# Redesigning an antibody Fv against an Ewingella americana ABM domain protein

The target, an ABM domain-containing protein from Ewingella americana: MEVRVVATVVAKPEFVKEVTDAMHQLIEHSRQELGCLQYDLHQDIDHPETFIFYERWASQEALSQHNETEHLVGFARFIEKKVARLDIKRLKKIG

The starting Fv, numbered sequentially along each chain: VH: EVQLVESGGGLVQPGGSLRLSCAASGYGFGFFAAHWVRQAPGKGLEWVARVSFDGTSKSYNQKFKGRFTLSVDNSKNTAYLQMNSLRAEDTAVYYCARVSLAWWGQGTLVTVSS VL: DIQMTQSPSSLSASVGDRVTITCRSSQSLINKDGINLLHWYQQKPGKAPKLLIYTASNLQSGVPSRFSGSGSGTDFTLTISSLQPEDFATYFCSQDLNYPWTFGQGTKVEIK

Modelled complex:
């Protein structure tokens, strides 16, 4: 019943530092949520403006609650017009 | 760039039905609840309903009790508002919004008239 | 339901004027984390609302710095420090503390 998430964030060059700082704040608050099993941020080695969250959630309900928290909603509001791309995929483990 | 596109509006007679769609493209939308907000001509904004991205959690303004229902199709990044038993006072532009109303579509007009 | 009352309902102003719009809620908008769940929107005729200020005082990305928000609890203010031609619009406050989410009735800012 675990749900895995991969979220790709591509920051605009002029906002990389701001967006990175905001992502660290998001991680801190997200890891405090009871249903959060893993919430890790990665930077693309060849494209320093490209970031990937890998997340594990105990249930779909936990993920749905996360998506309505002020720290996630606030993050989404903050990064508007500061990122070129945000792609989010919900995954089930098949290997 | 985030884009929300509403569709399904039009002219309908009282008692009729319409299904509005809110298709999301660009980044981030499969994640956030879809909200419907309406605005009658020359009037203010009225929150209608919202559905979580997976369709499991829904909230309705009780003003529309039993007449409006929500659904989602995650494979299409689309939320739906099914409107039944429409009345003249339901005439409005219907907006889809996400991220707690941070991102809005351009709206789709619903006209309920004989 | 949380009632949201804006004042004034309309105003006339000239380019360069300082404009102040108030919003009062029927109950406190502070959530369990101490955040005021009060937001301000701008709407031009024929267009969707645009978020200006979120959580009472935070300026949305891409919004000019002449816009600012203040207040806490039940009393909130939107300020435009020097009105520009593109600022003639209708402004709404909103709350997202409790469903149903509710809006103020709007304040129309017109050219004098």
């Amino acid at each position: 019943m675990e749900v895995r998430v991969v979220a790709t964030v591509v920051a605009k060059p002029e906002f990389v530092k701001e967006v990175t700082d905001a992502m660290h704040q998001l991680i801190e608050h997200s890891r405090q949520e009871l249903g959060c099993l893993q919430y890790d941020l990665h930077q693309d080695i060849d494209h320093p403006e490209t970031f990937i969250f890998y997340e594990r959630w105990a249930s779909q309900e936990a993920l749905s609650q996360h998506n309505e928290t002020e720290h996630l909603v606030g993050f989404a509001r903050f990064i508007e017009k500061k990122v070129a791309r945000l792609d989010i995929k919900r995954l089930k483990k098949i290997g | 760039e985030v884009q929300l596109v509403e569709s399904g509006g039009g002219l309908v007679q009282p008692g009729g039905s319409l299904r509005l769609s809110c298709a999301a493209s660009g980044y981030g939308f499969g994640f956030f609840a879809a909200h419907w907000v309406r605005q009658a001509p020359g009037k203010g904004l009225e929150w209608v309903a919202r559905v979580s991205f997976d369709g499991t959690s829904k909230s309705y303004n009780q003003k529309f009790k039993g007449r409006f229902t929500l659904s989602v199709d995650n494979s299409k990044n689309t939320a739906y508002l099914q409107m039944n038993s429409l009345r003249a006072e339901d005439t409005a532009v219907y907006y889809c919004a996400r991220v707690s109303l941070a991102w809005w579509g351009q709206g789709t007009l619903v006209t309920v008239s004989s | 339901d949380i009632q949201m009352t804006q004042s004034p309902s309309s105003l006339s102003a000239s380019v360069g004027d300082r404009v102040t719009i108030t919003c009062r809620s029927s109950q406190s908008l502070i959530n369990k984390d101490g955040i005021n769940l009060l937001h301000w929107y701008q709407q031009k005729p024929g267009k969707a609302p645009k978020l200006l200020i979120y959580t009472a005082s935070n300026l949305q990305s891409g919004v000019p710095s002449r816009f600012s928000g203040s207040g806490s609890g039940t009393d909130f203010t939107l300020t435009i420090s020097s009105l520009q031609p593109e600022d003639f619009a209708t402004y709404f406050c909103s709350q997202d503390l409790n469903y149903p989410w509710t809006f103020g009735q709007g304040t129309k800012v017109e050219i004098k």

The site comprised a helical face running from target Gln60 to Phe78, the following loop, and a strand carrying Leu86 to Arg90. Heavy CDR-H1 lay against the strand, CDR-H2 met the early part of the helical face, and CDR-H3 and the light chain gathered around target Arg77 and Glu80. All structures and outcomes here were computed, and none was measured.

## Round 1

Light L37I was predicted to be neutral for binding. This CDR-L1 residue packed against target Glu70 as either leucine or isoleucine, so the contact apparently tolerated a shift in branching. The starting design remained the parent sequence.

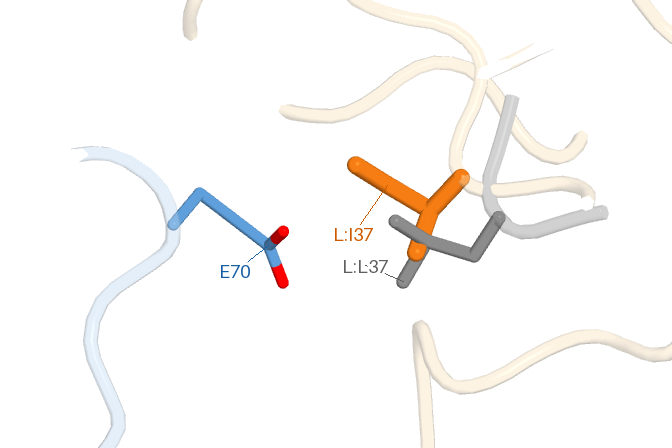
Light L37I beside target Glu70, with the old side chain gray, the new one orange and target residues blue. In every panel, a dashed line is a polar contact in that particular model; the text counts only contacts that most of the models share.

## Round 2

Heavy D54A gave a predicted gain in affinity. In CDR-H2, the aspartate had packed on target Gln60 and hydrogen-bonded to Ser64. Alanine kept only the packing, while heavy Ala33 picked up target Glu68. Perhaps shedding a charge near an acidic helix offset the lost bond. The substitution was carried forward.

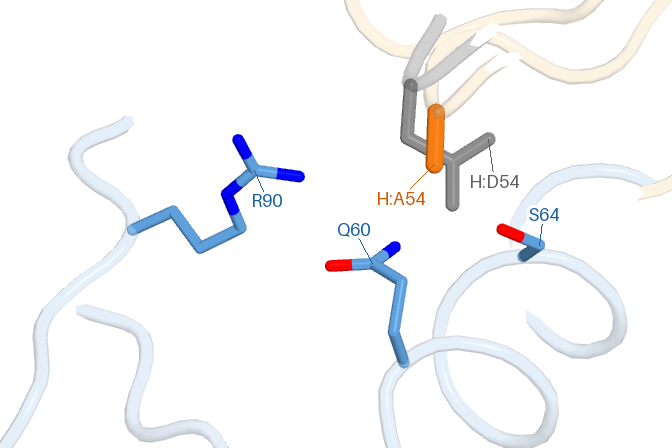
Heavy D54A with target Gln60, Ser64 and Arg90.

## Round 3

With heavy G28L, binding would probably be compromised. The CDR-H1 glycine had grazed target Leu86 and Ile88, whereas leucine found no stable partner, and neighboring heavy Tyr27 lost target Arg85. In this setting the added bulk seemed to buy no packing.

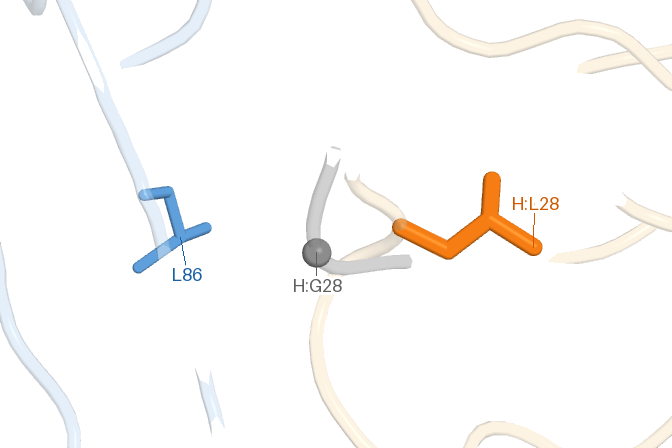
Heavy G28L near target Leu86.

## Round 4

Heavy F29I + heavy V99I + light Y54H was predicted to destabilize binding. Heavy position 29 lost its faint contact with target Ala76 and Leu86, and heavy 99, in CDR-H3, shifted from Val73 to Ala76. The light framework histidine still packed on target Arg77, as tyrosine had. No single substitution could be blamed.

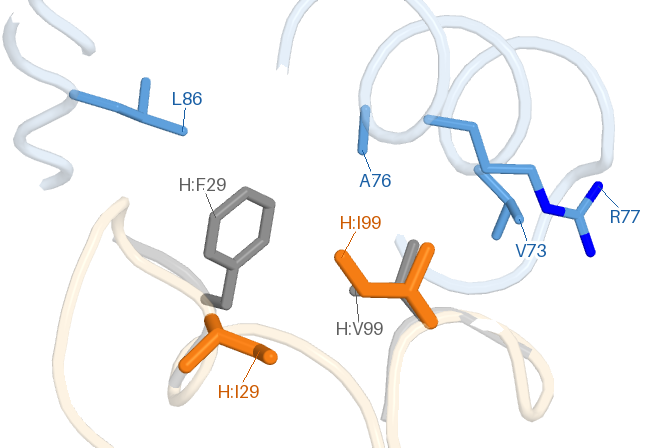
Heavy V99I and F29I with target Val73, Ala76, Arg77 and Leu86.

## Round 5

Light W101F left predicted affinity about level. Neither aromatic ring at this CDR-L3 position held a lasting contact with the target, consistent with the small effect. The parent sequence still carried heavy D54A alone.

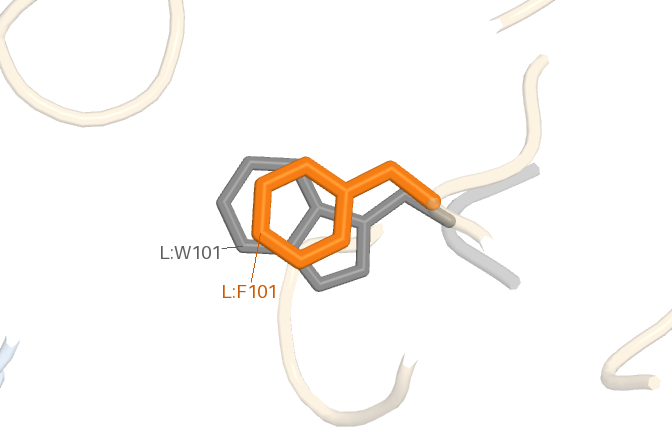
Light W101F, with no target residue close enough to draw.

## Round 6

Given heavy F32Y + A54D + A102S, binding would probably improve. Tyr32 kept the ring's packing on target Leu72 and Ala76 but released Val73, and the restored Asp54 regained its hydrogen bond to target Ser64. In CDR-H3, Ser102 hydrogen-bonded to target Arg77, which alanine had only brushed, while heavy Ser100 lost its backbone bond to that arginine.

A small hydroxyl suits a guanidinium neighbor, but the credit could not be divided. All three were carried forward, undoing round 2.

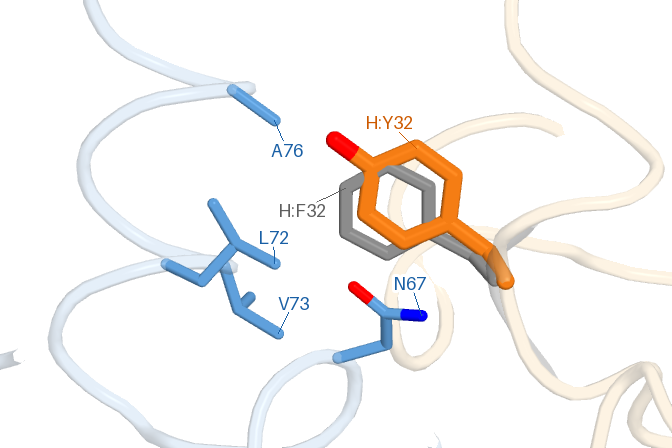
Heavy F32Y with target Asn67, Leu72, Val73 and Ala76.

## Round 7

Light L37R was modelled as strongly destabilizing for binding. Arginine replaced leucine's packing on target Glu70 with a salt bridge, and heavy Arg50 lost its packing on Glu68. The charges matched, but an exposed ion pair may not have repaid the cost of accommodating so long a side chain.

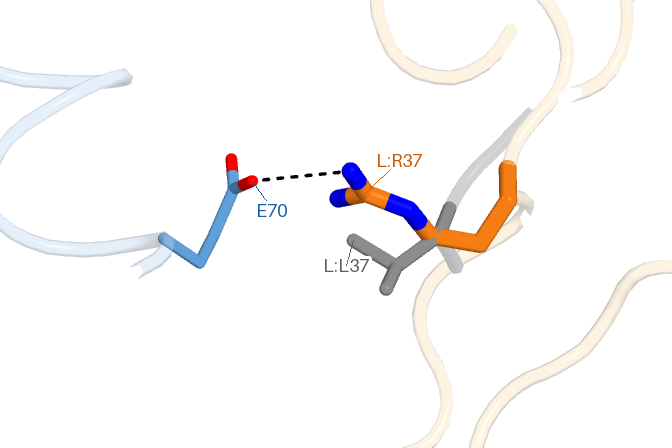
Light L37R beside target Glu70.

## Round 8

Heavy G28L, tried on the current parent sequence, brought a predicted loss of affinity. Glycine's light touch on target Ile88 disappeared, and leucine again found nothing to settle against. Heavy Glu1 no longer sat near the like charge of target Glu80, but any relief was evidently insufficient.

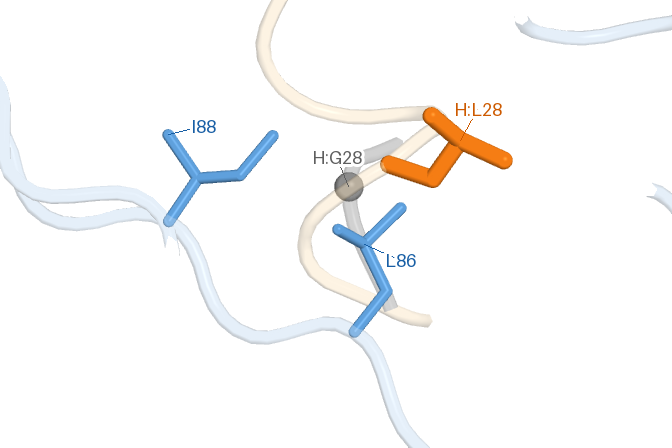
Heavy G28L near target Leu86 and Ile88.

## Round 9

If heavy R50D were made, binding would probably be badly compromised. The CDR-H2 arginine had both packed on target Glu68 and formed a salt bridge with it. Aspartate, shorter and of the same charge as Glu68, did neither. New backbone hydrogen bonds from heavy Ala33 to Glu68 and heavy Ser100 to target Arg77 did not compensate.

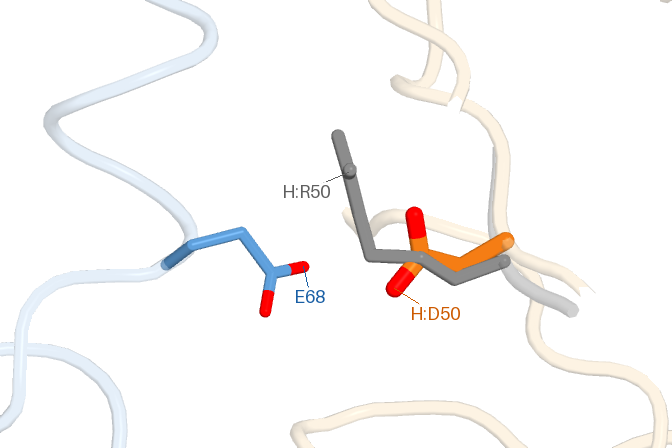
Heavy R50D with target Glu68.

## Round 10

Heavy G28D + heavy F31K + light N98T was predicted to be strongly destabilizing. Asp28 hydrogen-bonded to the backbone of target Ile88 but brought its charge close to Asp87. Lys31 retained the backbone bond to target Asn67 and packed on Asn67 and Ile88, but lost phenylalanine's contact with Arg90.

Light position 98 stayed off the target, and heavy Ala33 and Arg50 lost their packing on Glu68. Charge repulsion and poorer packing could both have contributed.

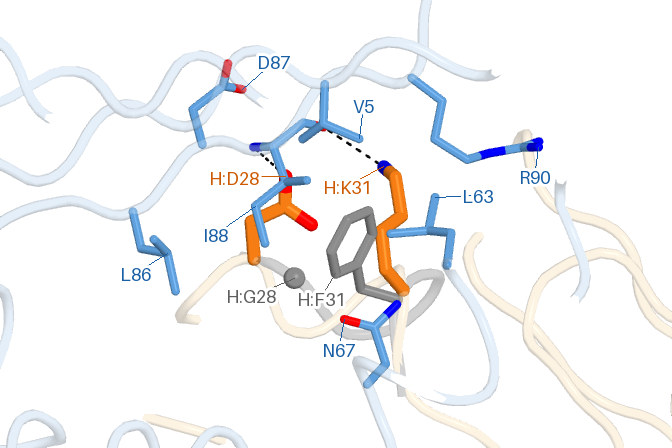
Heavy F31K and G28D with target Asn67, Asp87, Ile88 and Arg90.

## Round 11

Heavy G28D + F31N + S100G lowered the predicted affinity. Asp28 again bonded to the target Ile88 backbone while crowding Asp87. Asn31 preserved phenylalanine's contacts and added a hydrogen bond to target Arg90, and Gly100 gave up a marginal contact with Arg77. The acidic pairing was a plausible liability in both this round and the last, although it was never isolated.

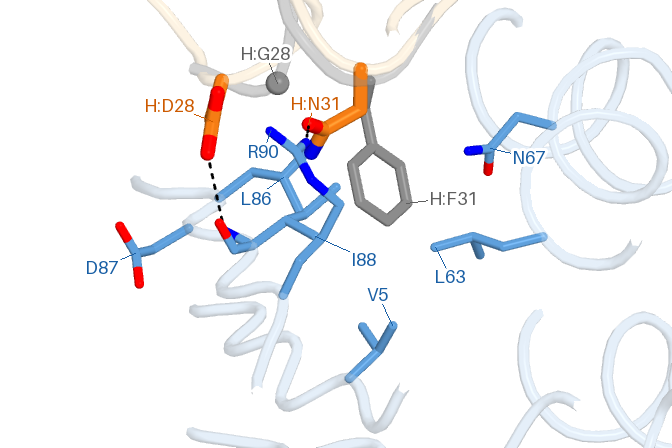
Heavy F31N and G28D with target Asn67, Asp87, Ile88 and Arg90.

## Round 12

With heavy Y27A + heavy F53Y + light D96N, binding would probably weaken. Ala27 still packed on target Leu86. Phe53 had lain across target Gln60, Leu63, Ser64 and Arg90, but tyrosine kept only Arg90. Light position 96 traded a faint contact with target Arg77 for one with Glu70. Heavy Trp103 and light Gln60 also lost their hydrogen bonds to target Glu80, so the damage appeared widespread.

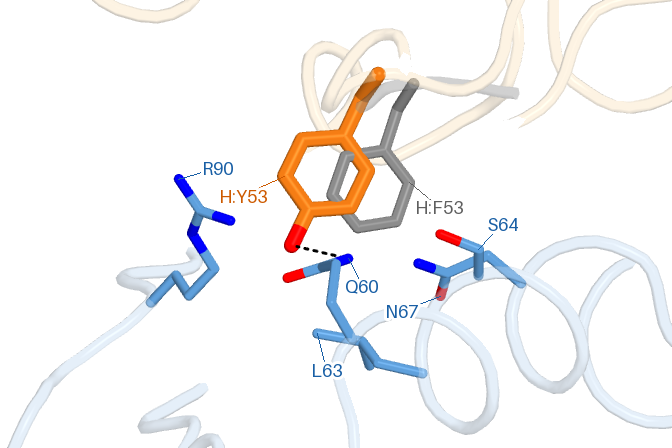
Heavy F53Y with target Gln60, Leu63, Ser64 and Arg90.

## Round 13

Heavy Y27F + D54Y + S102E was computed to be severely destabilizing. The original residues had engaged target Leu86, Gln60 and Ser64, and Arg77, respectively. The variant could not be placed reliably on the target, leaving no new contacts to explain the result.

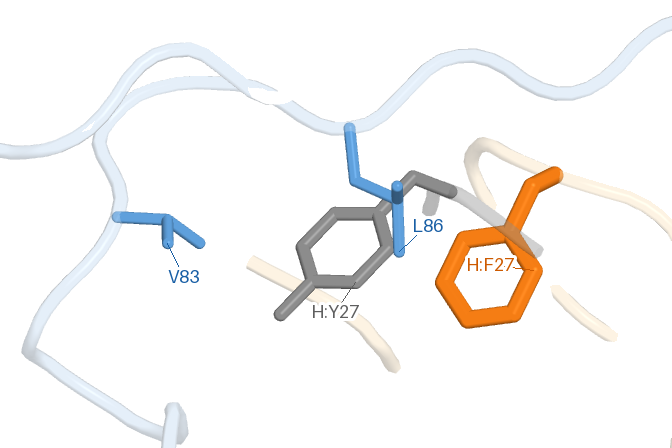
Heavy Y27F, laid onto the earlier design's pose, with target Val83 and Leu86.

## Round 14

Heavy F31L + S52K + D54Q produced a large predicted loss of affinity. Leu31 kept phenylalanine's contacts. Lys52 packed on target Ser64 and Glu68, which serine had only skimmed, and formed a salt bridge with Glu68. Gln54 kept target Gln60 and reached Arg90 but lost the bond to Ser64.

Heavy Ala33 and Arg50 meanwhile stopped packing on Glu68. The lysine may have competed with Arg50 for that glutamate, though it was not tested alone.

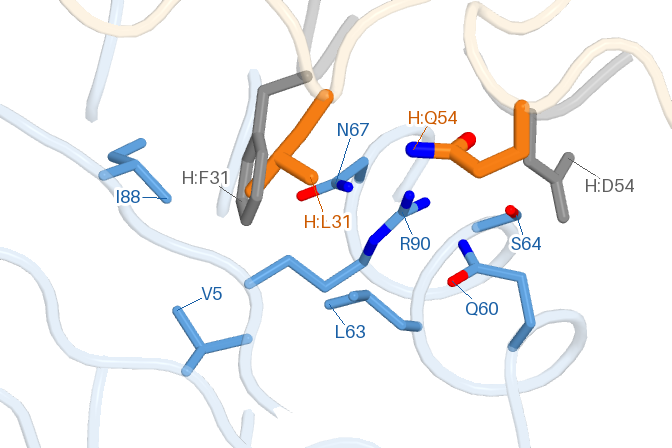
Heavy F31L and D54Q with target Gln60, Ser64, Asn67, Ile88 and Arg90.

## Round 15

If heavy R50L were made, binding would probably suffer greatly. Leucine lost both the salt bridge and the packing with target Glu68, and heavy Asp54 lost its bond to Ser64. Since a neutral residue fared poorly too, repulsion alone was unlikely to explain round 9. The position seemed to need arginine's reach and positive charge.

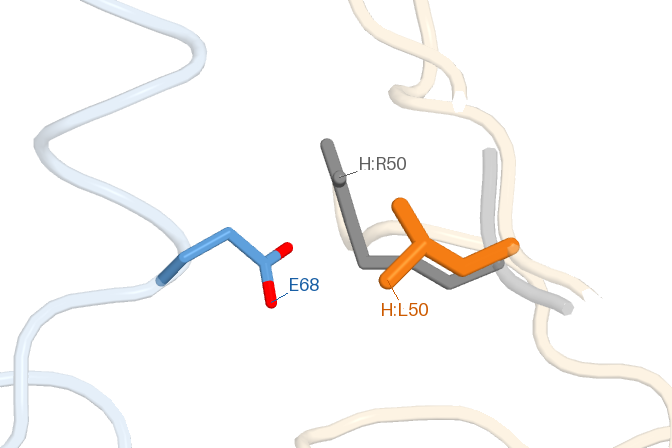
Heavy R50L with target Glu68.

## Round 16

Heavy G28L + heavy A34S + light W101F was predicted to stabilize binding. Leu28 now grazed target Ala76, Glu80 and Leu86, where glycine had grazed Ile88. Heavy 34 and light 101 stayed off the target before and after, while light Asp96 gained a salt bridge with target Arg77.

Alone, on earlier parent sequences, G28L had been unfavorable and W101F neutral; A34S was never tried separately. A subtle reseating of the loops was one possible explanation. All three were carried forward.

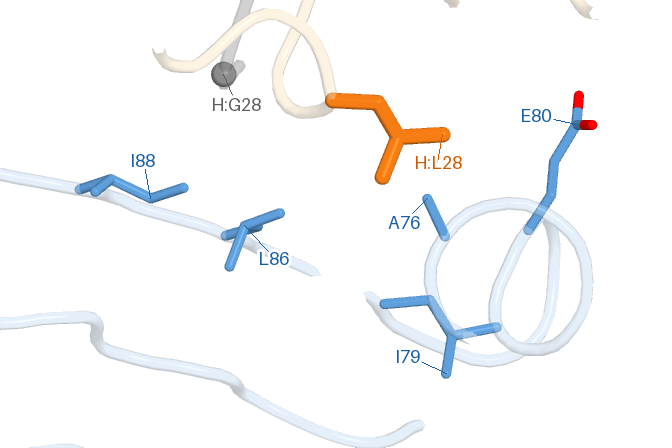
Heavy G28L with target Ala76, Glu80, Leu86 and Ile88.

## Round 17

Light L37N gave roughly the same predicted affinity. Asparagine only brushed target Glu70, where leucine had packed. Light-chain contacts with target Arg77 and Glu68 thinned, while heavy Tyr27 and Phe29 gained contacts with target Asp87 and Leu86, perhaps balancing the loss. The parent sequence kept its leucine.

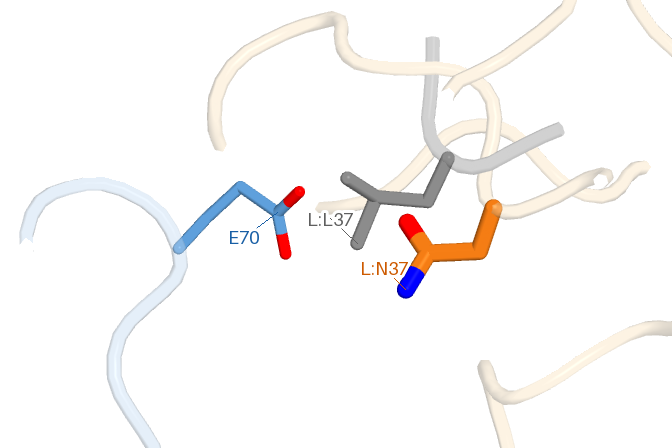
Light L37N beside target Glu70.

## Round 18

With heavy F53W, binding would probably be much weaker. Phenylalanine in this parent sequence packed only on target Arg90. Tryptophan added Gln60, Leu63 and Ser64, including a hydrogen bond to Ser64, while heavy Asp54 lost target Gln60. The richer contacts did not explain the outcome, though the larger ring may have strained the fit.

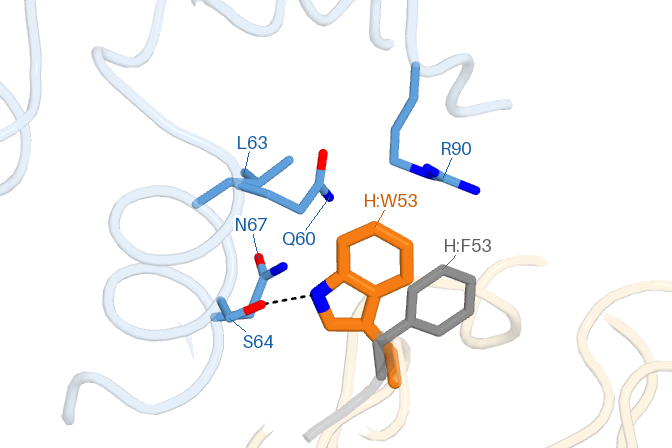
Heavy F53W with target Gln60, Leu63, Ser64 and Arg90.

## The final design and what the target wants

The best design came from round 16: VH: EVQLVESGGGLVQPGGSLRLSCAASGYLFGFYASHWVRQAPGKGLEWVARVSFDGTSKSYNQKFKGRFTLSVDNSKNTAYLQMNSLRAEDTAVYYCARVSLSWWGQGTLVTVSS VL: DIQMTQSPSSLSASVGDRVTITCRSSQSLINKDGINLLHWYQQKPGKAPKLLIYTASNLQSGVPSRFSGSGSGTDFTLTISSLQPEDFATYFCSQDLNYPFTFGQGTKVEIK

It differed from the start by heavy G28L + F32Y + A34S + A102S and light W101F. Its predicted binding was far better, and its interface was modelled with confidence.

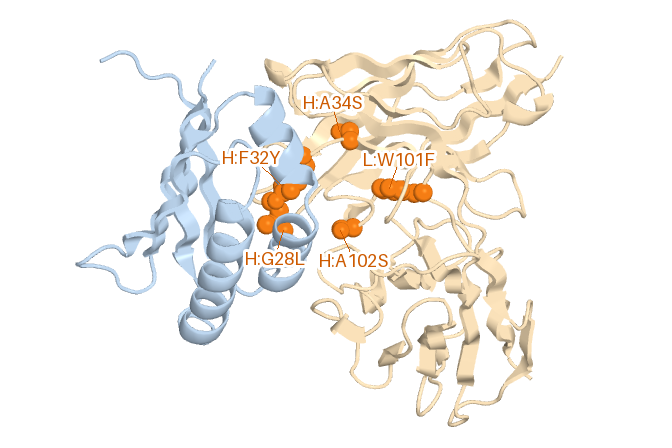
The final complex, with the target pale blue, the binder pale orange and side chains that differ from the start as orange spheres.

The predictions most clearly favored arginine at heavy 50, paired with target Glu68. Around target Arg77 they favored a mixed cradle: hydrogen bonds from heavy Ser102 and light Gln60, a salt bridge from light Asp96, and packing from heavy Trp103, light Leu51 and light Tyr54. Heavy Trp103 and light Gln60 also bonded to target Glu80.

The best model set aromatic rings at heavy 27 and 31 against the target strand, and at heavy 32 against target Asn67 and Leu72. Heavy 53 fared best as phenylalanine beside target Arg90, heavy 54 as aspartate or alanine, and light 37 as a medium-sized uncharged residue near target Glu70.

The predictions argued against replacing heavy Arg50, enlarging heavy Phe53 or putting arginine at light 37. Less certainly, they disfavored an acid at heavy 28 beside target Asp87 and a second cation near Glu68. Leucine at heavy 28 was favored only in combination, and an added salt bridge or hydrogen bond was no guarantee of better predicted binding.